Designing an antibody Fv against a Roseivirga GOLD domain-containing protein

The binder covers a mixed surface on this GOLD domain-containing protein from Roseivirga. Strands present aromatic and aliphatic side chains beside a lysine, while the neighbouring loops carry aspartates, glutamates and arginines.

Target sequence: MILQSCFPKDEPSITIINNSDDIIRDVYYWPSRLDTISAQISIESGNKIQDKFNLEEVETDGSYLVSFRRGNNTDLEKVNFGYFTLGASLDRSFTLIVMSDTVLVNSK

Starting design: VH: QVQLVESGGGVVQPGRSLRLSCAASGFTFSKATMHWVRQAPGKGLEWVAVMIGPPGLTDYVDSVKGRFTISRDNSKNTLYLQMNRLRAEDTAVYYCARTGSSYSDSDSDDGDYYKIVWGQGTTVTVSS VL: DIQMTQSPSSLSASVGDRVTITCRASQGIYKFLGWYQQKPGKAPKRLIYAASSLASGVPSRFSGSGSGTEFTLTISSVQPEDFVTYYCLQDNSPDLTFGGGTKVEIK

Predicted starting complex, target first:
């Protein structure tokens, strides 16, 4: 029945591609303002990961966050992107391309 | 009711150290994202450090990297700022703050994603 | 880093005046902006959260508007206790960033 599914929780996808010359480590991704943070991962140069965000616990608005460190650098890089409200995501997929000196974000 | 109480401020000479504490209550401390924010005399507010919880990721404003360390003791519900090699420009009121919490045990502002809770501040003066 | 540009840095007003303060974000922050009031020697007090929602216990003469990159705090009829400093704050990112502040002075 359509009334029971009027407000389904989205599961937008994320792809993180390491196009830099170094490993990226301490990689986390999550809907901001929630405590449902991904497992810690590392992505070797030239590799990628693919996953989905879980919006089941979302009651309000937010954006998505990816954080990571490059190689032995102690600086934490943080990238905010996208938007969701009431379990609905504005975009269905995100691709983050980590370059040597920037991060490119593509969304659909 | 959510509360943050800072302590440990004082007057110190340049090059010395201080450790600030922020006693927290009324929320699940170990999962919260916590901050230190400072305000120099007659100046605006400046973010200093964050502990993103969990898993306790930390970051700092450039001017304090390598000198300040944010940490917490979950058994004491206490956030810390260890400030080493203090400089005159570190003179400020230091506030602790909590953001990004969706949970609460009370009728207060807790559990609203948009609401930031502040402490009352503790004063650090770095003077020759 | 998301930069917040707050204007004006100061303004003069008489009791009863309408006061408008603006903040511009260097990138979209949706509605993740708060407005804070600070009296001398006190911690900042929340007035507005989520760009336009009035915090509990805050007088209705305060209102907020905007989304994305442009945000406005309005005091519809300034009262004697309102001659203090105001800040905007974004919390879309964990690196909280503040506007430079607006001091509202009695004319």
């Amino acid at each position: 029945m359509i009334l029971q599914s009027c407000f389904p929780k989205d599961e937008p996808s994320i792809t993180i591609i390491n196009n830099s010359d170094d490993i990226i480590r301490d990689v986390y991704y999550w809907p901001s303002r929630l405590d449902t943070i991904s497992a810690q991962i590392s992505i070797e140069s030239g590799n990628k990961i693919q996953d989905k965000f879980n919006l089941e616990e979302v009651e309000t608005d937010g954006s998505y966050l990816v954080s990571f460190r490059r190689g032995n650098n102690t600086d934490l890089e943080k990238v905010n992107f996208g938007y969701f409200t009431l379990g609905a995501s504005l975009d269905r997929s995100f691709t983050l391309i980590v370059m040597s000196d920037t991060v490119l974000v593509n969304s659909k | 009711q959510v509360q943050l109480v800072e302590s440990g401020g004082g007057v110190v000479q340049p090059g010395r150290s201080l450790r600030l504490s922020c006693a927290a209550s009324g929320f699940t401390f170990s999962k919260a994202t916590m901050h230190w924010v400072r305000q120099a005399p007659g100046k605006g507010l400046e973010w200093v450090a964050v502990m993103i919880g969990p898993p306790g990721l930390t970051d700092y404003v450039d001017s304090v990297k390598g000198r300040f360390t944010i940490s917490r003791d979950n058994s004491k519900n206490t956030l810390y700022l260890q400030m080493n090699r203090l400089r005159a420009e570190d003179t400020a009121v230091y506030y602790c703050a909590r953001t990004g919490s969706s949970y609460s045990d009370s009728d207060s502002d807790d559990g609203d994603y948009y609401k930031i809770v502040w402490g009352q501040g503790t004063t650090v003066t770095v003077s020759s | 880093d998301i930069q917040m540009t707050q204007s004006p840095s100061s303004l003069s007003a008489s009791v009863g005046d309408r006061v408008t303060i603006t903040c511009r974000a260097s990138q979209g922050i949706y509605k993740f902006l708060g407005w804070y009031q600070q009296k001398p020697g006190k911690a900042p007090k929340r007035l507005i959260y989520a760009a336009s929602s009035l915090a509990s216990g805050v007088p209705s003469r305060f209102s907020g508007s905007g989304s994305g990159t442009e945000f406005t705090l309005t005091i519809s009829s300034v009262q004697p206790e309102d001659f203090v400093t105001y800040y905007c704050l974004q919390d879309n990112s964990p690196d909280l960033t503040f506007g430079g502040g607006t001091k509202v002075e009695i004319k």

All structures and binding outcomes here are computed predictions, with no measurements behind them. H: marks the binder's heavy chain and L: its light chain, and residues without a prefix belong to the target. Numbering runs sequentially along each chain. Each variant is made from the running best and compared with it, beginning with the starting design.

Variant 1. With H:Pro55 to Leu and H:Tyr103 to Phe, is predicted binding stronger or weaker? Result: Neither; about equal. In CDR-H2, leucine rests against Tyr28 and Ile37 just as proline does, so its extra bulk seems to add little. In CDR-H3, phenylalanine lacks tyrosine's hydroxyl and loses the contact with Asp35. The starting design remains the running best.

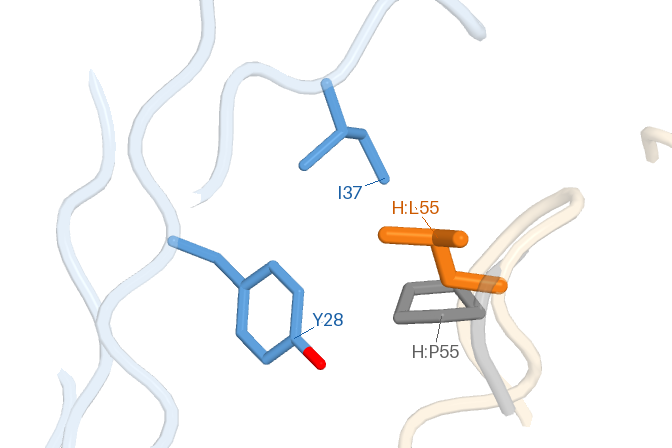
H:Pro55 to Leu beside Tyr28 and Ile37, with the old side chain gray, the new one orange and target residues blue. Here and below, any dashes link polar atoms that lie close in one sampled model; some don't hold up in repeat predictions, and the text doesn't count them.

Variant 2. If only improvements earn a place, does H:Tyr114 to Arg with L:Tyr30 to His qualify? Result: It doesn't; predicted binding is flat. Arginine trades tyrosine's packing and hydrogen bond for a salt bridge with Asp61, but sits near the like charge of Arg33. Histidine still meets Tyr83 but loses the bond to the Gly82 backbone. Gains and losses plausibly cancel.

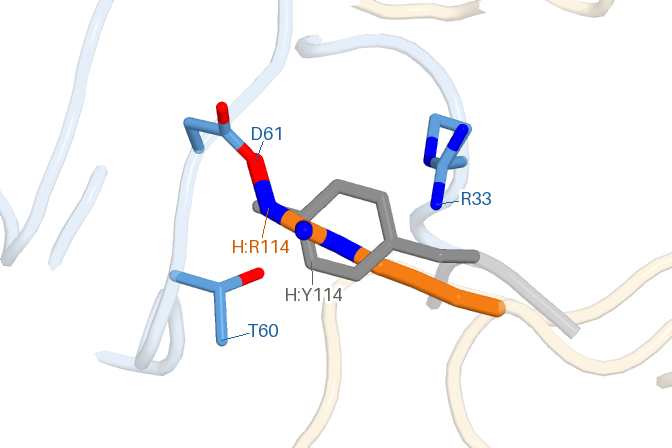
H:Tyr114 to Arg near Arg33, Thr60 and Asp61.

Variant 3. Are H:Pro55 to Asn and H:Tyr114 to Ser likely to hurt the interaction? Result: Yes, they are predicted to hurt it. The variant cannot be placed reliably, so its contacts are unknown. Small polar side chains may be poor replacements for proline against Tyr28 and Ile37, or for tyrosine against Thr60 and Asp61.

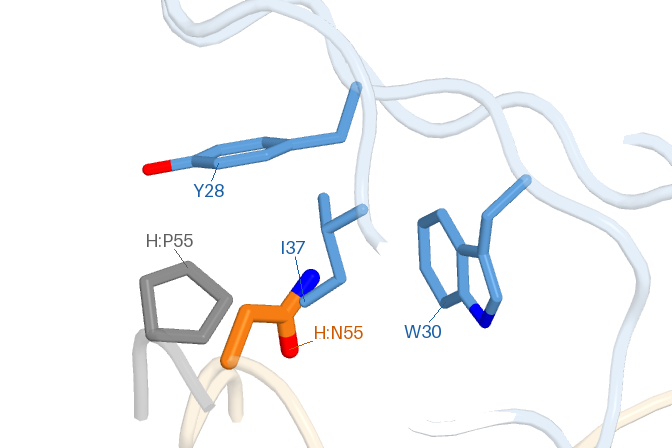
H:Pro55 to Asn, shown with Tyr28, Trp30 and Ile37.

Variant 4. Do H:Lys115 to Thr and L:Lys31 to Asn make the association less stable? Result: No, modelled stability is about the same. Neither residue at H:115 holds a lasting target contact. L:Asn31 gives up lysine's salt bridge and only grazes Asp61, suggesting that this charge pair is dispensable here. Neither substitution is kept.

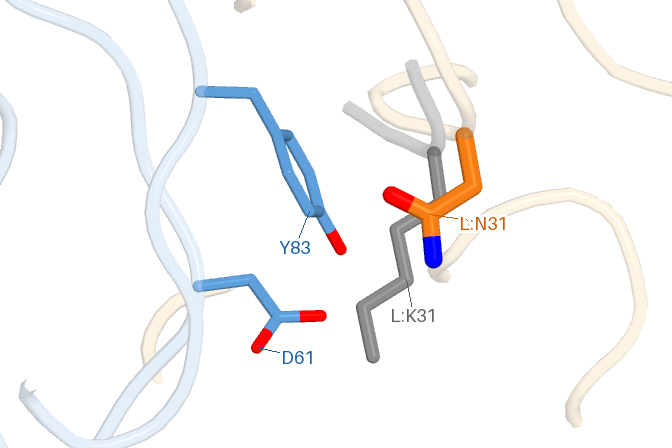
L:Lys31 to Asn near Asp61 and Tyr83.

Variant 5. What is the expected outcome of H:Ser104 to Thr with L:Ser93 to Pro? Result: Probably improved binding. L:Ser93 only brushes Asn80, whereas proline lies against Arg33 and may also stiffen CDR-L3. Position H:104 has no steady contact before or after, but H:Ser102 gains a backbone hydrogen bond with Arg33, and H:Tyr113 bonds to Glu59. Either substitution could be responsible, and both enter the running best.

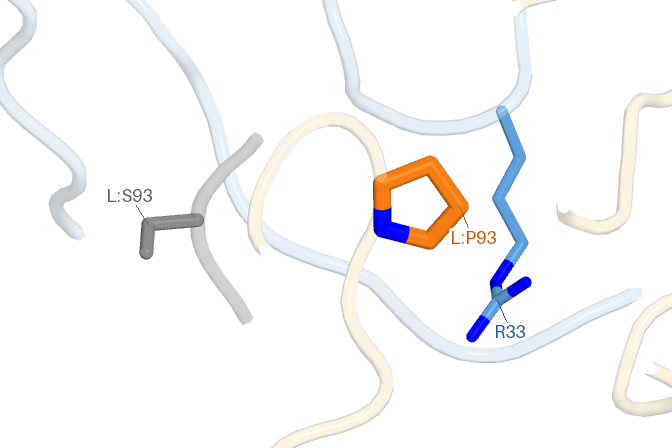
L:Ser93 to Pro beside Arg33, with the old binder laid onto the new pose.

Variant 6. Would H:Tyr113 to Asp, L:Pro93 to Phe and L:Pro94 to Lys be worth keeping? Result: No, predicted binding declines. Aspartate loses tyrosine's hold on Glu59 and brings negative charge to an acidic loop. Phenylalanine meets Asn80 instead of Arg33. Lysine gains a salt bridge with Asp35 but abandons proline's packing against Leu65 and Lys78. The new bridge apparently cannot offset the combined losses.

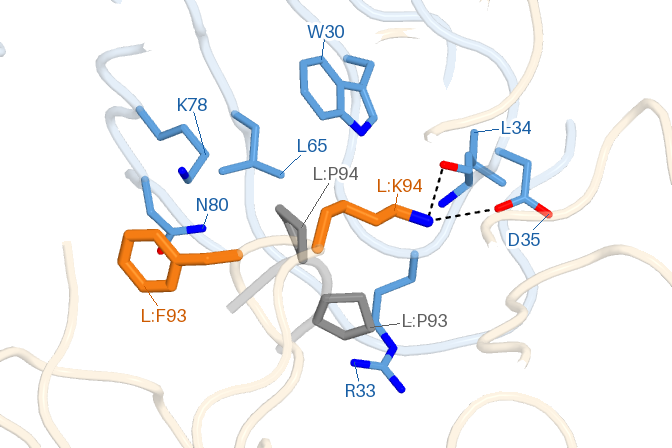
L:Pro94 to Lys and L:Pro93 to Phe among Trp30, Arg33, Asp35, Leu65, Lys78 and Asn80.

Variant 7. Stronger or weaker: which describes predicted binding after H:Ser102 to Asn, H:Tyr103 to Gly and L:Phe32 to Tyr? Result: Weaker. Asparagine bonds to Asp35, but the backbone pairing with Arg33 goes, and glycine drops tyrosine's contacts with Asp35 and Thr36. L:Tyr32 bonds to the Gly62 backbone while losing the ring's packing against Ser63 and Tyr83. The cost cannot be assigned to any one substitution.

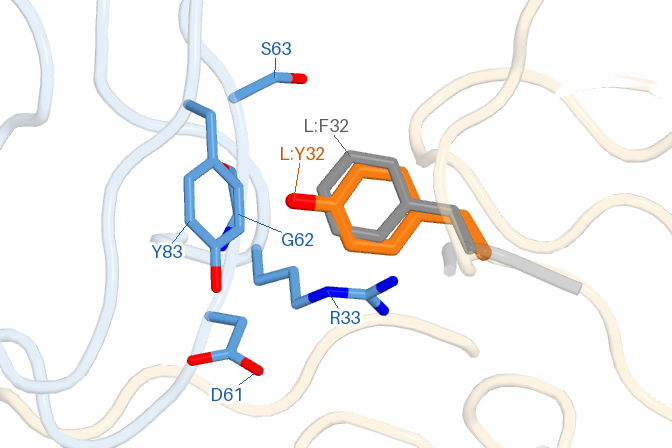
L:Phe32 to Tyr near Asp61, Gly62, Ser63 and Tyr83.

Variant 8. On a budget reserved for improvements, do H:Gly53 to Asn, L:Phe32 to Tyr and L:Pro94 to Thr qualify? Result: They don't; predicted binding falls sharply. No dependable bound structure emerges. Asparagine may crowd the spot where glycine skims Asp35, threonine may suit Trp30 and Leu65 less well than proline, and tyrosine's hydroxyl may unsettle the ring beside Gly62.

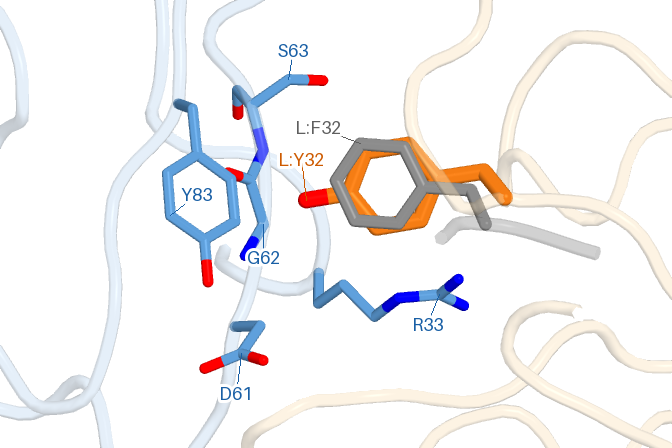
L:Phe32 to Tyr, shown with Arg33, Asp61, Gly62, Ser63 and Tyr83.

Variant 9. Is the interaction likely to suffer from H:Leu57 to Val, H:Gly100 to Glu and L:Asn92 to Lys? Result: Yes, the predicted harm is large. The new pose is too uncertain to read. In the running best, leucine reaches Tyr28, glycine lies at the edge of Arg33, and asparagine hydrogen-bonds to Ser32 and Ser63. Valine may fall short, while the larger charged side chains may not fit.

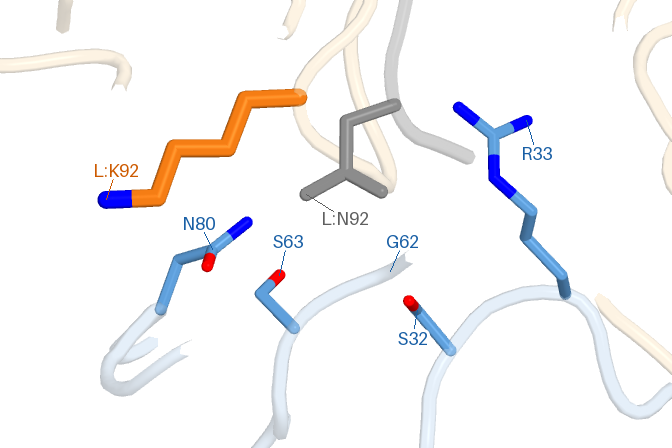
L:Asn92 to Lys, shown with Ser32, Arg33, Ser63 and Asn80.

Variant 10. Do H:Lys31 to His and L:Asn92 to Tyr destabilize the association? Result: Yes, the modelled association is far less stable. Histidine bonds to Asp35, which lysine only skims, and tyrosine spreads over Ser63, Asn80 and Phe81. However, asparagine's hydrogen bonds to Ser32 and Ser63 disappear, as does the bond from H:Tyr113 to Glu59. Those bonds may matter more than added surface, though the contacts hardly explain so large a drop.

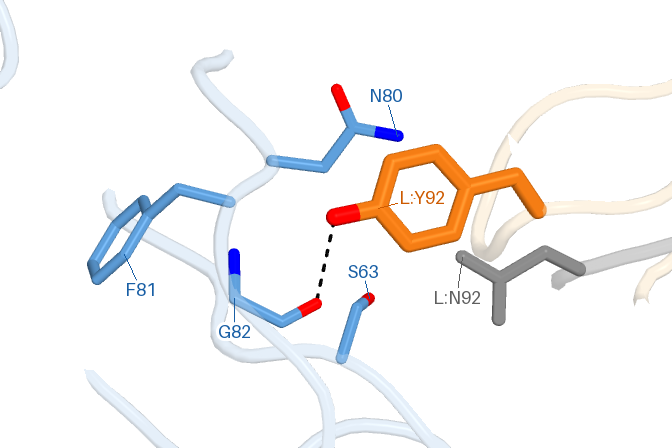
L:Asn92 to Tyr near Ser63, Asn80, Phe81 and Gly82, with the old binder laid onto the new pose.

Variant 11. What is expected from H:Gly53 to Lys, L:Phe32 to Gln and L:Asp91 to Glu? Result: Probably diminished binding. Lysine finds no salt bridge with Asp35, and glutamate simply preserves the backbone bond to Arg33. Glutamine only grazes Asp61, Gly62, Ser63 and Tyr83, where phenylalanine sits snugly, which suggests that this patch prefers a flat nonpolar ring.

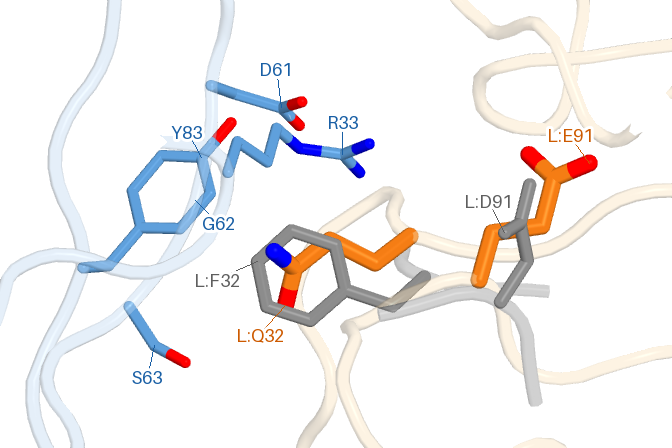
L:Phe32 to Gln and L:Asp91 to Glu near Arg33, Asp61, Gly62, Ser63 and Tyr83.

Variant 12. If adopted, would H:Ala32 to Lys and H:Leu57 to Ile be worth keeping? Result: Yes, predicted binding improves. Alanine has no steady contact, but the longer, positive lysine forms a salt bridge with Asp35. Isoleucine, branched closer to the backbone, extends leucine's Tyr28 contact to Trp30 and Leu76, and the adjacent H:Thr58 backbone bonds to Arg69. Charge and shape may both help, and the pair joins the running best.

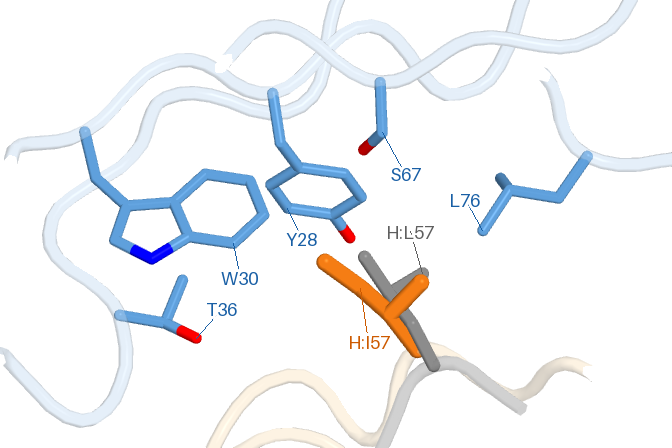
H:Leu57 to Ile beside Tyr28, Trp30 and Leu76.

Variant 13. Is computed binding stronger or weaker with H:Tyr103 to Lys, L:Phe32 to Tyr and L:Pro94 to Ile? Result: Much weaker. Lysine gains a salt bridge with Glu59, and isoleucine retains proline's contacts with Trp30 and Leu65. Yet L:Tyr32 loses phenylalanine's close fit on Asp61, Gly62 and Tyr83, and the bonds from H:Ser102 to Arg33 and L:Asn92 to Ser32 vanish. Every variant with L:Tyr32 so far fares worse, though never with that substitution alone.

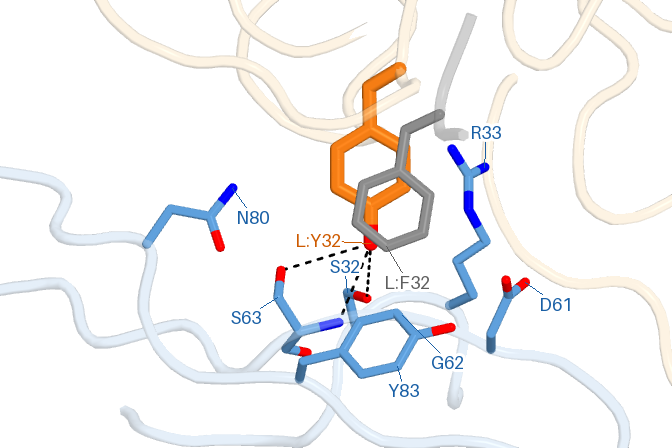
L:Phe32 to Tyr among Ser32, Arg33, Asp61, Gly62 and Tyr83.

Variant 14. If only a gain justifies the expense, do H:Pro54 to Ser, H:Pro55 to Ala and H:Tyr103 to Gly qualify? Result: They qualify; predicted binding goes up. Where proline merely rests on Asp35, serine, with its backbone NH and hydroxyl, bonds to the backbones of Asp35 and Ile37. Alanine keeps Tyr28 and adds Ile37. Glycine replaces a loosely engaged tyrosine and pairs with the Glu57 backbone. It makes no such bond in variant 7, so its value may depend on context. All three enter the running best.

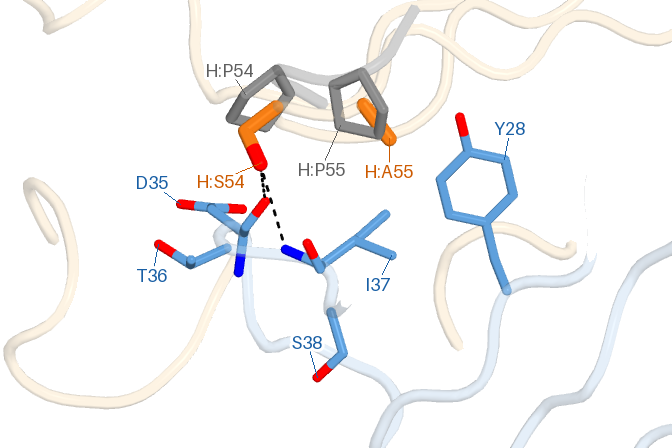
H:Pro54 to Ser and H:Pro55 to Ala near Tyr28, Asp35 and Ile37.

Variant 15. Would H:Ser54 to Pro and H:Ile57 to Leu be likely to hurt the interaction? Result: Yes, it is predicted to suffer. Proline cannot donate hydrogen bonds, and serine's links to Asp35 and Ile37 give way to simple packing on Asp35. Leucine keeps Tyr28 but loses Trp30 and Leu76, while H:Thr58 releases Arg69.

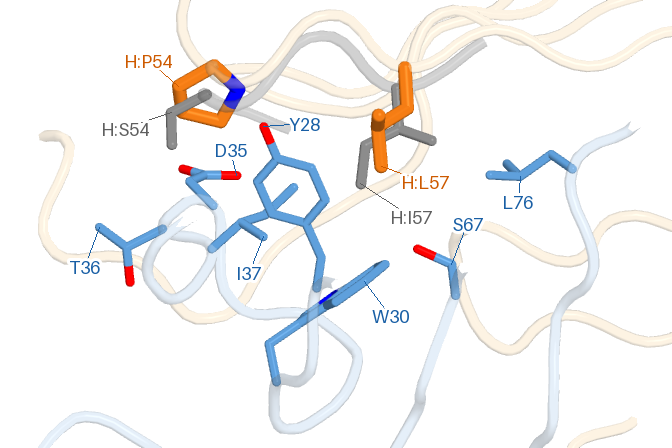
H:Ile57 to Leu and H:Ser54 to Pro near Tyr28, Trp30, Asp35, Ile37 and Leu76.

Variant 16. Is the association less stable with H:Lys32 to Ala, H:Ile57 to Leu and H:Thr104 to Ser? Result: Yes, modelled stability drops. Alanine removes the Asp35 salt bridge, leucine loses Leu76, and serine gives up threonine's faint contact with Glu57 and Glu59. The bond from H:Thr58 to Arg69 goes again. Retaining H:Ser54 is apparently not enough to cover these losses.

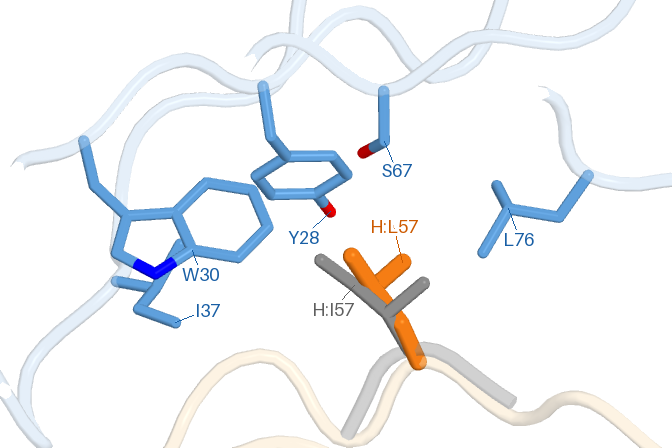
H:Ile57 to Leu near Tyr28, Trp30, Ile37 and Leu76.

Variant 17. What binding outcome is expected from H:Lys32 to Ala, H:Ser54 to Pro and H:Ile57 to Leu? Result: Probably diminished binding. Both the salt bridge to Asp35 and serine's hydrogen bonds are lost. Leucine here keeps Tyr28, Trp30 and Leu76, although H:Thr58 again lets go of Arg69. Lost polar contacts therefore seem the likelier explanation.

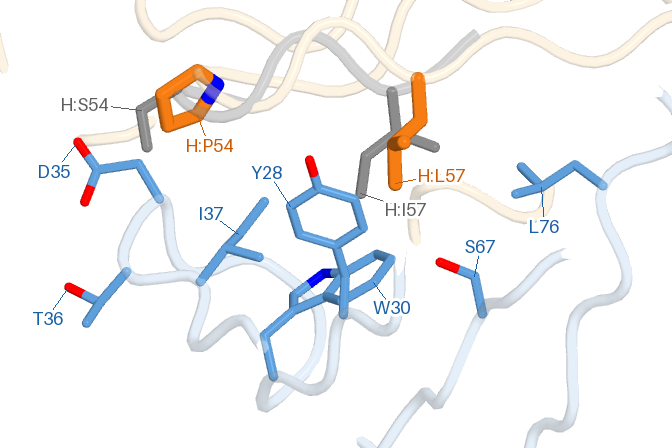
H:Ile57 to Leu and H:Ser54 to Pro among Tyr28, Trp30, Asp35, Ile37 and Leu76.

The overall best is variant 14, which has a confidently modelled interface and is predicted to bind far better than the starting design. It carries H:Ala32 to Lys, H:Pro54 to Ser, H:Pro55 to Ala, H:Leu57 to Ile, H:Tyr103 to Gly, H:Ser104 to Thr and L:Ser93 to Pro.

Final design: VH: QVQLVESGGGVVQPGRSLRLSCAASGFTFSKKTMHWVRQAPGKGLEWVAVMIGSAGITDYVDSVKGRFTISRDNSKNTLYLQMNRLRAEDTAVYYCARTGSSGTDSDSDDGDYYKIVWGQGTTVTVSS VL: DIQMTQSPSSLSASVGDRVTITCRASQGIYKFLGWYQQKPGKAPKRLIYAASSLASGVPSRFSGSGSGTEFTLTISSVQPEDFVTYYCLQDNPPDLTFGGGTKVEIK

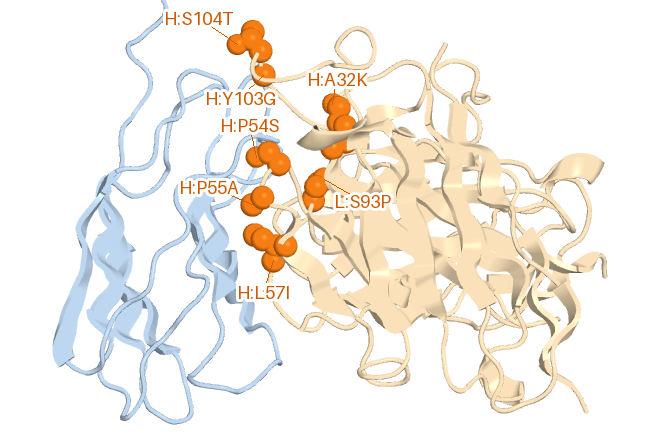
The whole final complex, with the target pale blue, the binder pale orange and side chains that differ from the start as orange spheres.

What does this target want from a binder? The predictions favor a close polar grip on the loop from Ser32 to Ile37. That means a positive side chain at H:32 for Asp35, a small hydrogen-bond donor at H:54, and asparagine at L:92 linking Ser32 with Ser63. Arg33 is held by L:Pro93 and the backbones of H:Ser102, H:Tyr113 and L:Asp91.

Around that loop, they favor well-fitted nonpolar groups: H:Ala55 and H:Ile57 on Tyr28, H:Ile52 and H:Ile57 on Trp30, L:Pro94 on Trp30 and Leu65, and L:Phe32 against Gly62 and Tyr83. H:Tyr113 supplies both packing and a hydrogen bond at Glu59.

Because the substitutions come in groups, each positional preference is an inference. With that caution, the predictions argue against polar replacements for L:Phe32, bulky residues at L:92, replacing H:Gly53 or L:Pro94, and restoring proline at H:54 or leucine at H:57. They also discourage adding a salt bridge at the cost of existing packing and hydrogen bonds.